# Changes to a minibinder against a Bacteroidota FCP1 homology domain

A histidine at the end of a helix marks this site on the target, an FCP1 homology domain-containing protein from Bacteroidota. An 80-residue minibinder meets the histidine and nearby strands with its third and fourth helices. Every structure and binding outcome described here is a computational prediction, not a measurement.

Target sequence: MDVFEFDYYDRLRRDYLQHGSLFVAYDYDNTVFDYHDWGIKYDKIVDLLRVCKSLGFTLILFTANEGERLEGVKEDLNARGIPFDLVNENPLTNTRKIYYNVLLDDRAGLSEAYQMLKRLTDEIRSKEV

Starting binder: SLSPEEAEEALEILRSVAESRGVSDEVKEELVRQLEEIIRDNGGITAEEALKRLRDLNPDLKGLIGVASIMVAYRARQAQ

A model of the two together, with the target as the first chain:
Amino acid sequence: MDVFEFDYYDRLRRDYLQHGSLFVAYDYDNTVFDYHDWGIKYDKIVDLLRVCKSLGFTLILFTANEGERLEGVKEDLNARGIPFDLVNENPLTNTRKIYYNVLLDDRAGLSEAYQMLKRLTDEIRSKEV
Amino acid sequence: SLSPEEAEEALEILRSVAESRGVSDEVKEELVRQLEEIIRDNGGITAEEALKRLRDLNPDLKGLIGVASIMVAYRARQAQ
């Protein structure tokens, strides 16, 4: 089987069914915040994160921002009602690579990750899963 | 099915996750008690199925219990 023929959606769906929850990591800049001020709209990603939170998923803010800038990020997310449970932290182990089932990041295939996660959450909310 | 050692590990993981999530000691101990009861009353049950039943009993805590379920599965793979 070619690596591109593997059913990654089915794996994500099975992971959810096995455990009843998922880990979703997301970046701030150019994922939920218009860093370049180009007028890019992030409403769909923000809405999806809120749905994930309502379903009991664990949300990991995974950002290169640190120090005072990171505090500003958290303040912005809180003010906009964008949920997170962890910040730059591995939920399962002490390894540097953070565990997640889905990463929402503009440099990591954001459209595909969004579409898989959106499809799954729609199916969960319709009780088709 | 769960050995006594696997059951103890699942209970320890659930307790640890509950502590990390900041739930009260009362909620933590009730979850542990429910999982102990499920395991005791269902001979041959797997950790995965026991935690699924716990999750069904506590829908408002399914995220916490789901983390425990993922951790139990992760540790089982590390032991292979």

Each candidate is built on the best design so far, the incumbent, and compared with it. All changes are to the binder, and target residues are labelled as such.

## E48R/S69E

E48 in helix 3 rests against target Q18, while S69 in helix 4 hydrogen-bonds to the histidine, target H19. When E48R/S69E is introduced, predicted binding is greatly weakened. No reliable pose emerges, so contacts cannot show which change is responsible.

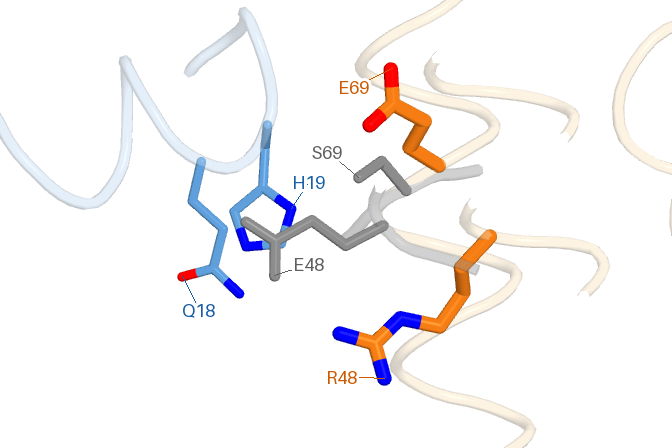
E48R/S69E near target Q18 and H19, with old side chains gray, new ones orange and target residues blue. Only one of the repeated predictions is pictured each time, with dashes for its possible hydrogen bonds; some don't hold up in repeat predictions, and the text doesn't count them.

## I70Y

I70 in helix 4 lies against target H19, F23 and L92. The I70Y variant has higher predicted affinity and becomes the incumbent. Tyrosine keeps those contacts, reaches target Y99, and hydrogen-bonds to target N101 and the backbone of target S21. Binder E48 also gains a hydrogen bond to target Q18. The pocket seems to suit a ring that covers nonpolar surface while carrying a hydroxyl to polar partners.

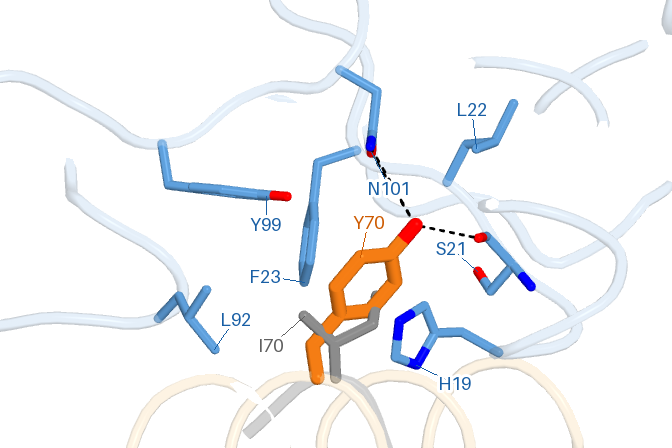
I70Y among target H19, S21, F23, L92, Y99 and N101.

## R55N

R55 in helix 3 hydrogen-bonds to the backbone of target H19 and lies along target H19 and G20. For R55N, the prediction is weaker binding. Asparagine preserves the hydrogen bond but loses the packing, suggesting that arginine's long side chain contributes too.

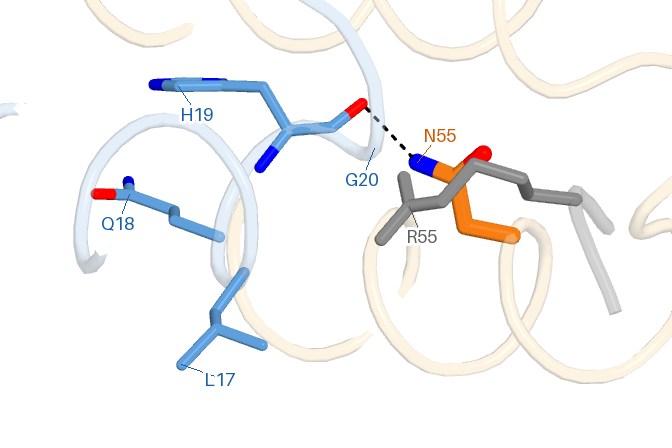
R55N beside target H19 and G20.

## S69E/M71L

S69 bonds to target H19, and M71, also in helix 4, touches target L92. With S69E/M71L, modelled binding falls sharply. Leucine retains its predecessor's contact, but glutamate only grazes target Q18 and H19. The lost serine bond is the likelier cause, though the pair does not isolate it.

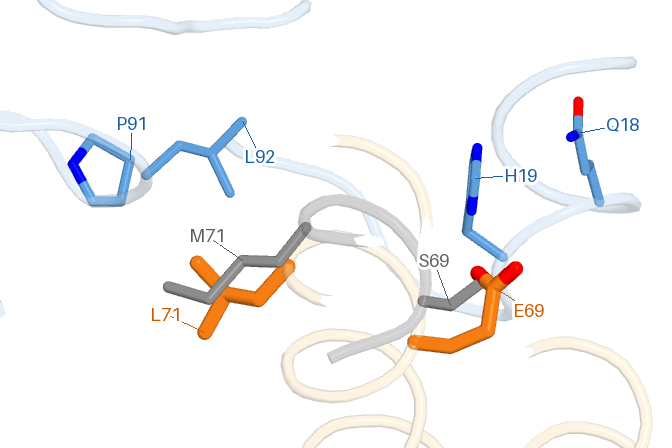
S69E/M71L with target Q18, H19, P91 and L92.

## S69L

S69 both touches and hydrogen-bonds to target H19. The S69L variant has far lower predicted affinity. Leucine still meets the histidine but has no side-chain hydroxyl, so nonpolar contact appears to be a poor substitute for a small polar partner.

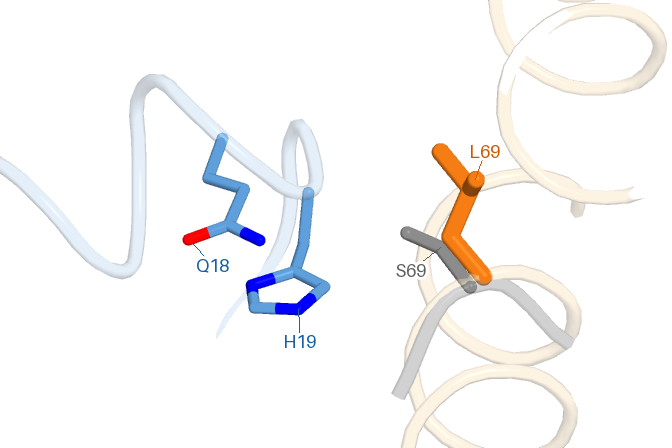
S69L beside target Q18 and H19.

## R55Y/Y74T

R55 bonds to the target H19 backbone, and Y74 in helix 4 leans on target T93. The prediction for R55Y/Y74T is much weaker binding. Y55 touches only target G20, T74 makes no lasting contact, and binder K62 loses its hydrogen bond to target Y16. Any of these losses could contribute.

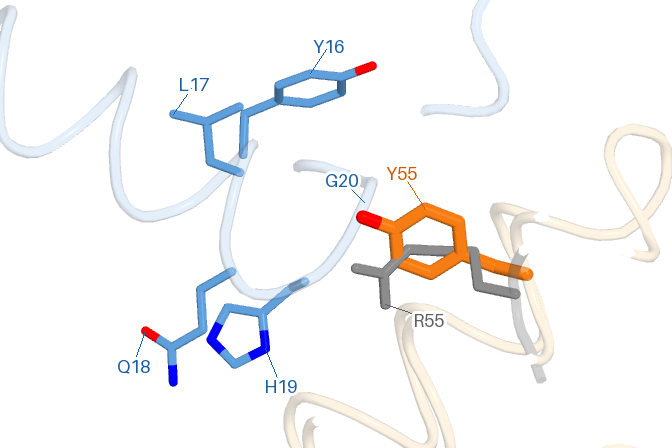
R55Y near target Y16, H19 and G20.

## V67I/Y70M

V67 in helix 4 touches target F23, beside the pocket holding binder Y70. When V67I/Y70M enters the incumbent, computed binding is greatly weakened. Isoleucine keeps the valine's contact, while methionine lies against target H19, S21, L22 and F23 without either tyrosine hydrogen bond. That loss is plausibly costly, but the isoleucine may also matter.

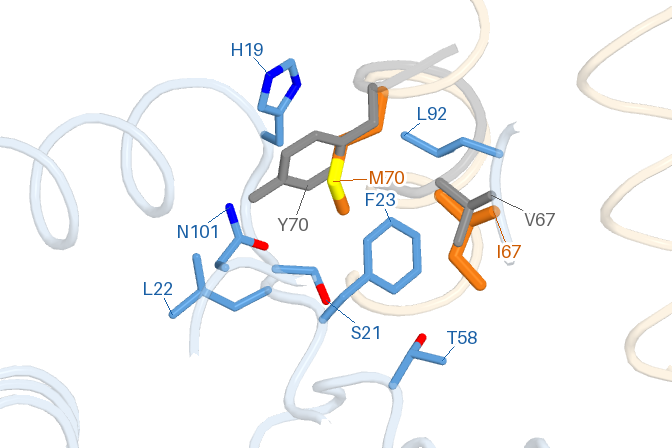
V67I/Y70M among target H19, S21, L22, F23 and N101.

## E48P/Y70G

E48 bonds to target Q18, and Y70 to target S21 and N101. Predicted affinity for E48P/Y70G is far lower than the incumbent's. The binder cannot be placed with confidence. Glycine removes the ring entirely, and both proline and glycine can destabilize helices, so the fold may suffer along with the interface.

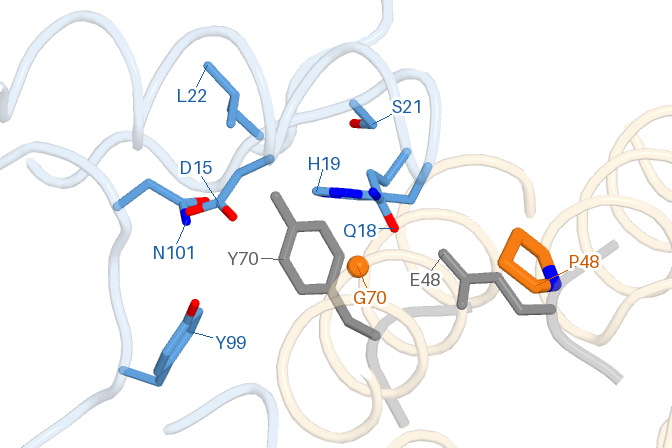
E48P/Y70G with target Q18, H19, S21, Y99 and N101.

## G66Y/Y70E

G66 in helix 4 just brushes target H19 and S21, both also contacted by binder Y70. For G66Y/Y70E, binding is predicted to be much weaker. The pose is uncertain. Tyrosine may crowd the space that glycine leaves, and glutamate would bring a charge near nonpolar target F23 and L92.

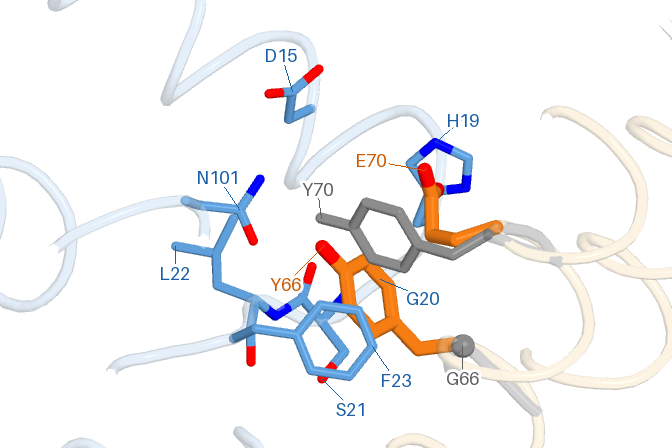
G66Y/Y70E laid onto the incumbent's pose, near target H19, S21, F23 and N101.

## K62T/V67Q

K62 in helix 4 hydrogen-bonds to target Y16, while V67 sits against target F23. When K62T/V67Q is introduced, predicted binding improves, and both changes join I70Y in the incumbent.

Threonine gives up the lysine's bond and only skims target G20, S21, L55 and G56. Glutamine stays against target F23 and adds a hydrogen bond to the backbone of target P91. Binder G63 also forms a backbone-to-backbone bond with target G56. The new bonds probably outweigh the lost one, although neither change can take the credit alone.

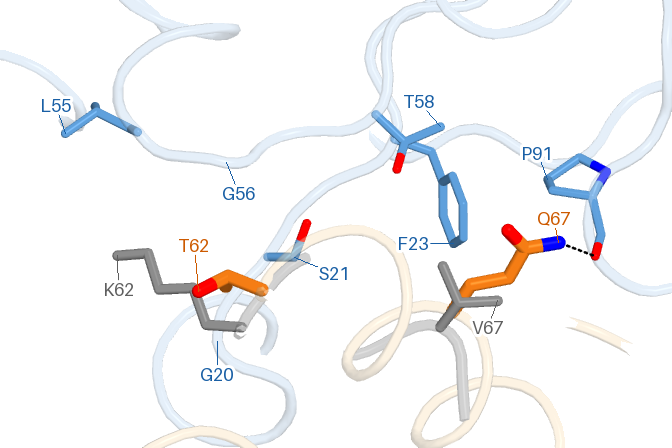
K62T/V67Q with target G20, S21, F23, L55, G56 and P91.

## A10M/G43P

Neither A10 in helix 1 nor G43 in a loop makes sustained contact with the target. The A10M/G43P variant has higher predicted affinity, and both changes carry forward. The new residues also stay off the interface, and binder E48 loses its hydrogen bond to target Q18. Contacts do not explain the gain; better internal packing or a stiffer loop is possible.

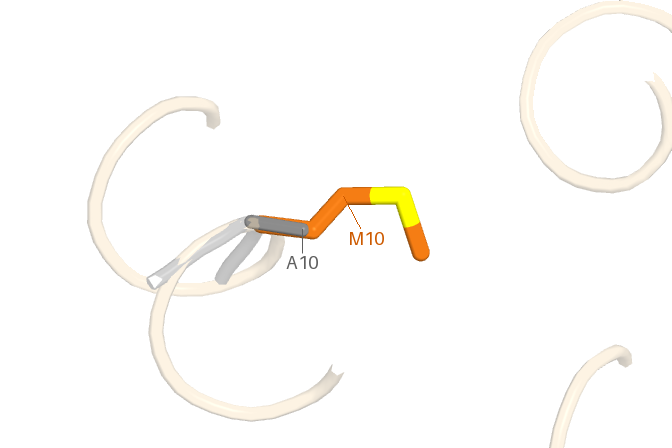
A10M, with no target residue close enough to draw.

## S69F

S69 still hydrogen-bonds to target H19 in this incumbent. The prediction for S69F is a large loss of binding. Phenylalanine presses against target Q18 and H19 without that bond, and binder R55 stops packing against the histidine. A new salt bridge from binder R21 to target D85 apparently cannot compensate. As with leucine, added bulk seems no replacement for the hydroxyl.

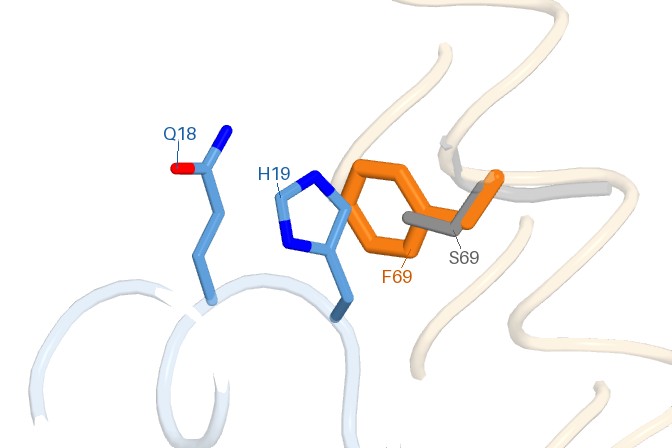
S69F beside target Q18 and H19.

## R21V/Q67W

R21 in helix 1 hydrogen-bonds to target T58. Q67 touches target F23 and P91, bonding to the latter's backbone. Introducing R21V/Q67W greatly weakens modelled binding. No dependable pose results. Valine cannot replace arginine's side-chain bond and tryptophan may be too large, but their effects cannot be separated.

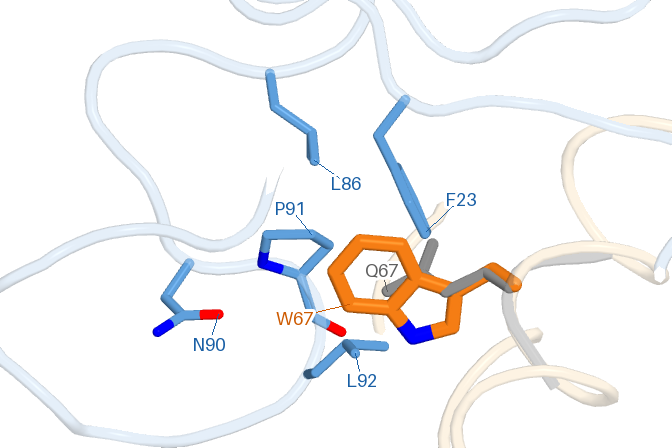
Q67W laid onto the incumbent's pose, near target F23, P91 and L92.

## R55K/Y70E

R55 and Y70 both touch target H19, and bond to the target backbone at H19 and S21 respectively. The R55K/Y70E variant has far lower computed affinity. Its placement is unresolved, as with the earlier Y70E pair. Because lysine keeps the positive charge, suspicion falls on glutamate in a partly nonpolar pocket, without clearing R55K.

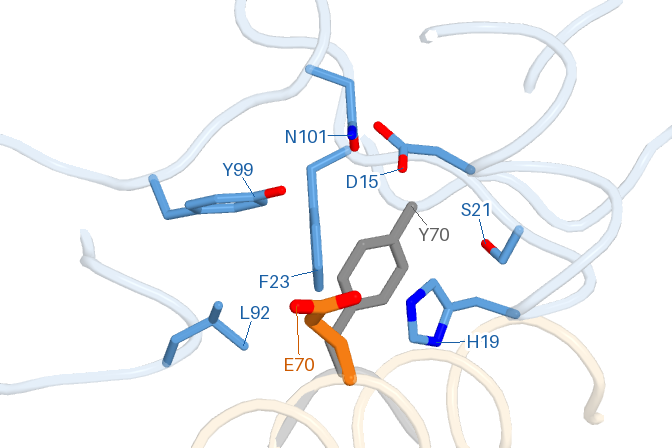
Y70E laid onto the incumbent's pose, among target H19, S21, F23, L92 and N101.

## Y70S

Y70 contacts target H19, F23, L92 and Y99 and bonds to target S21 and N101. For Y70S, the prediction is weaker binding. Serine retains only the contacts with target F23 and L92, and is probably too short to deliver its hydroxyl to the polar partners. The loss is milder than for the paired changes at this position, a caution against blaming those wholly on the missing tyrosine.

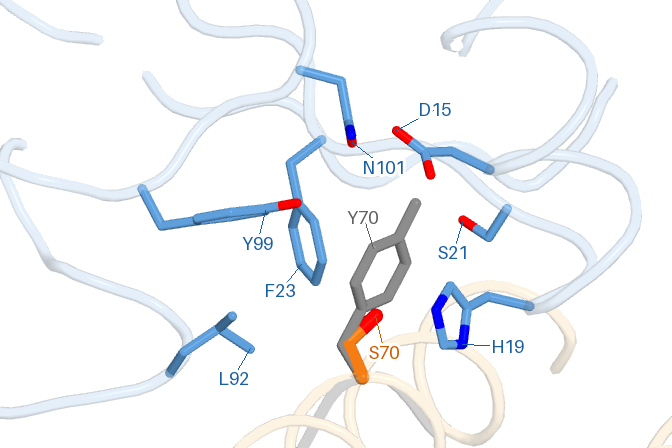
Y70S among target S21, F23, L92, Y99 and N101.

## R21Q/S69F

R21 bonds to target T58, and S69 to target H19. With R21Q/S69F in place, predicted binding drops steeply. Glutamine finds no stable partner, and phenylalanine again meets target Q18 and H19. Binder R55 loses its packing against the histidine, and binder G63 its bond to target G56. S69F alone already causes a large predicted loss, so the cost of R21Q is unclear.

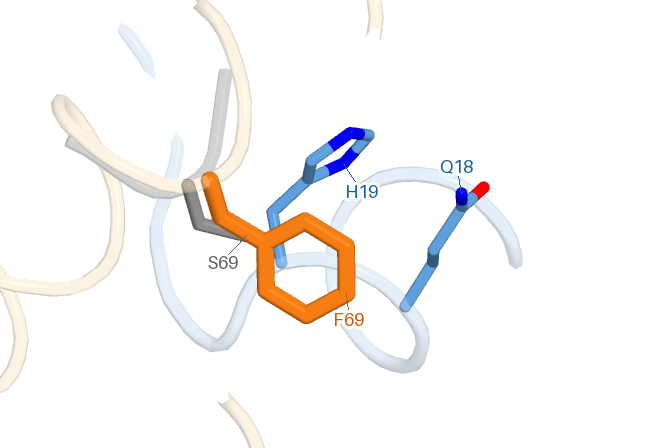
S69F with target Q18 and H19.

## T62K/Y70M

T62 lightly touches target G20, S21, L55 and G56, while Y70 bonds to target S21 and N101. Expected affinity for T62K/Y70M is far lower. The restored lysine brushes target Y16 without recovering its bond, and methionine again contacts target H19, S21, L22 and F23 with no hydrogen bonds. Both Y70M candidates fare poorly, which implicates methionine without isolating it.

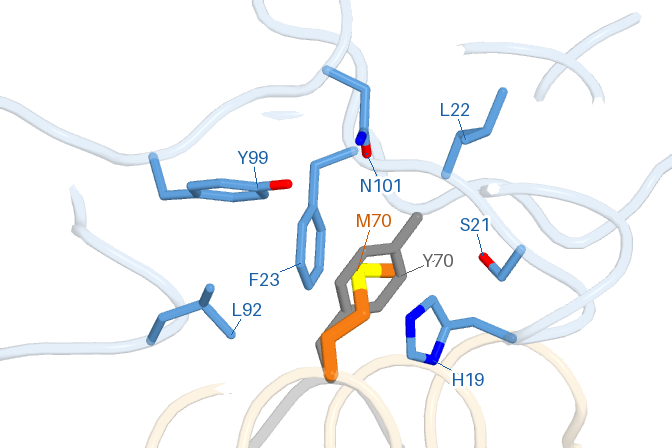
Y70M among target H19, S21, L22, F23 and N101.

## A10M/G43P/K62T/V67Q/I70Y

The best design overall carries these five changes. It is predicted to bind far better than the start, with a confidently modelled interface.

Final binder: SLSPEEAEEMLEILRSVAESRGVSDEVKEELVRQLEEIIRDNPGITAEEALKRLRDLNPDLTGLIGQASYMVAYRARQAQ

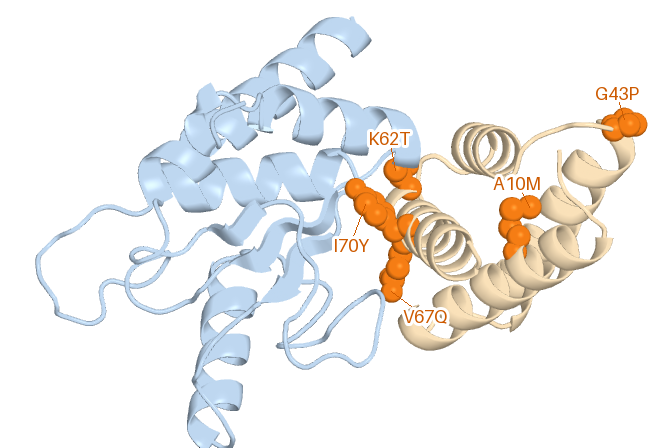
The final complex, with the target pale blue, the binder pale orange and side chains that differ from the start as orange spheres.

## What this target wants from a binder

The predictions favor packing combined with well-placed hydrogen bonds, often to the target's backbone. Single changes give the clearest evidence at three binder positions around target H19. Position 70 favors tyrosine, which covers target F23 and L92 while reaching target S21 and N101. Position 69 favors a small hydrogen-bonding residue, serine, against the histidine. Position 55 favors arginine, long enough to lie along target H19 and G20 while bonding to the backbone.

Threonine at binder position 62 and glutamine at 67 are favored as a pair, with bonds to the target backbone from binder G63 and Q67. A10M/G43P likewise helps as a pair, away from the interface. Binder R21, E48, M71 and Y74 meet target T58, Q18, L92 and T93 respectively, though none is tested alone.

The predictions argue against bulky nonpolar residues at binder position 69 and against shortening 55 or 70. On the less direct evidence of paired changes, they also disfavor glutamate at 69 or 70, methionine at 70, large aromatics at 55, 66 or 67, and proline at 48.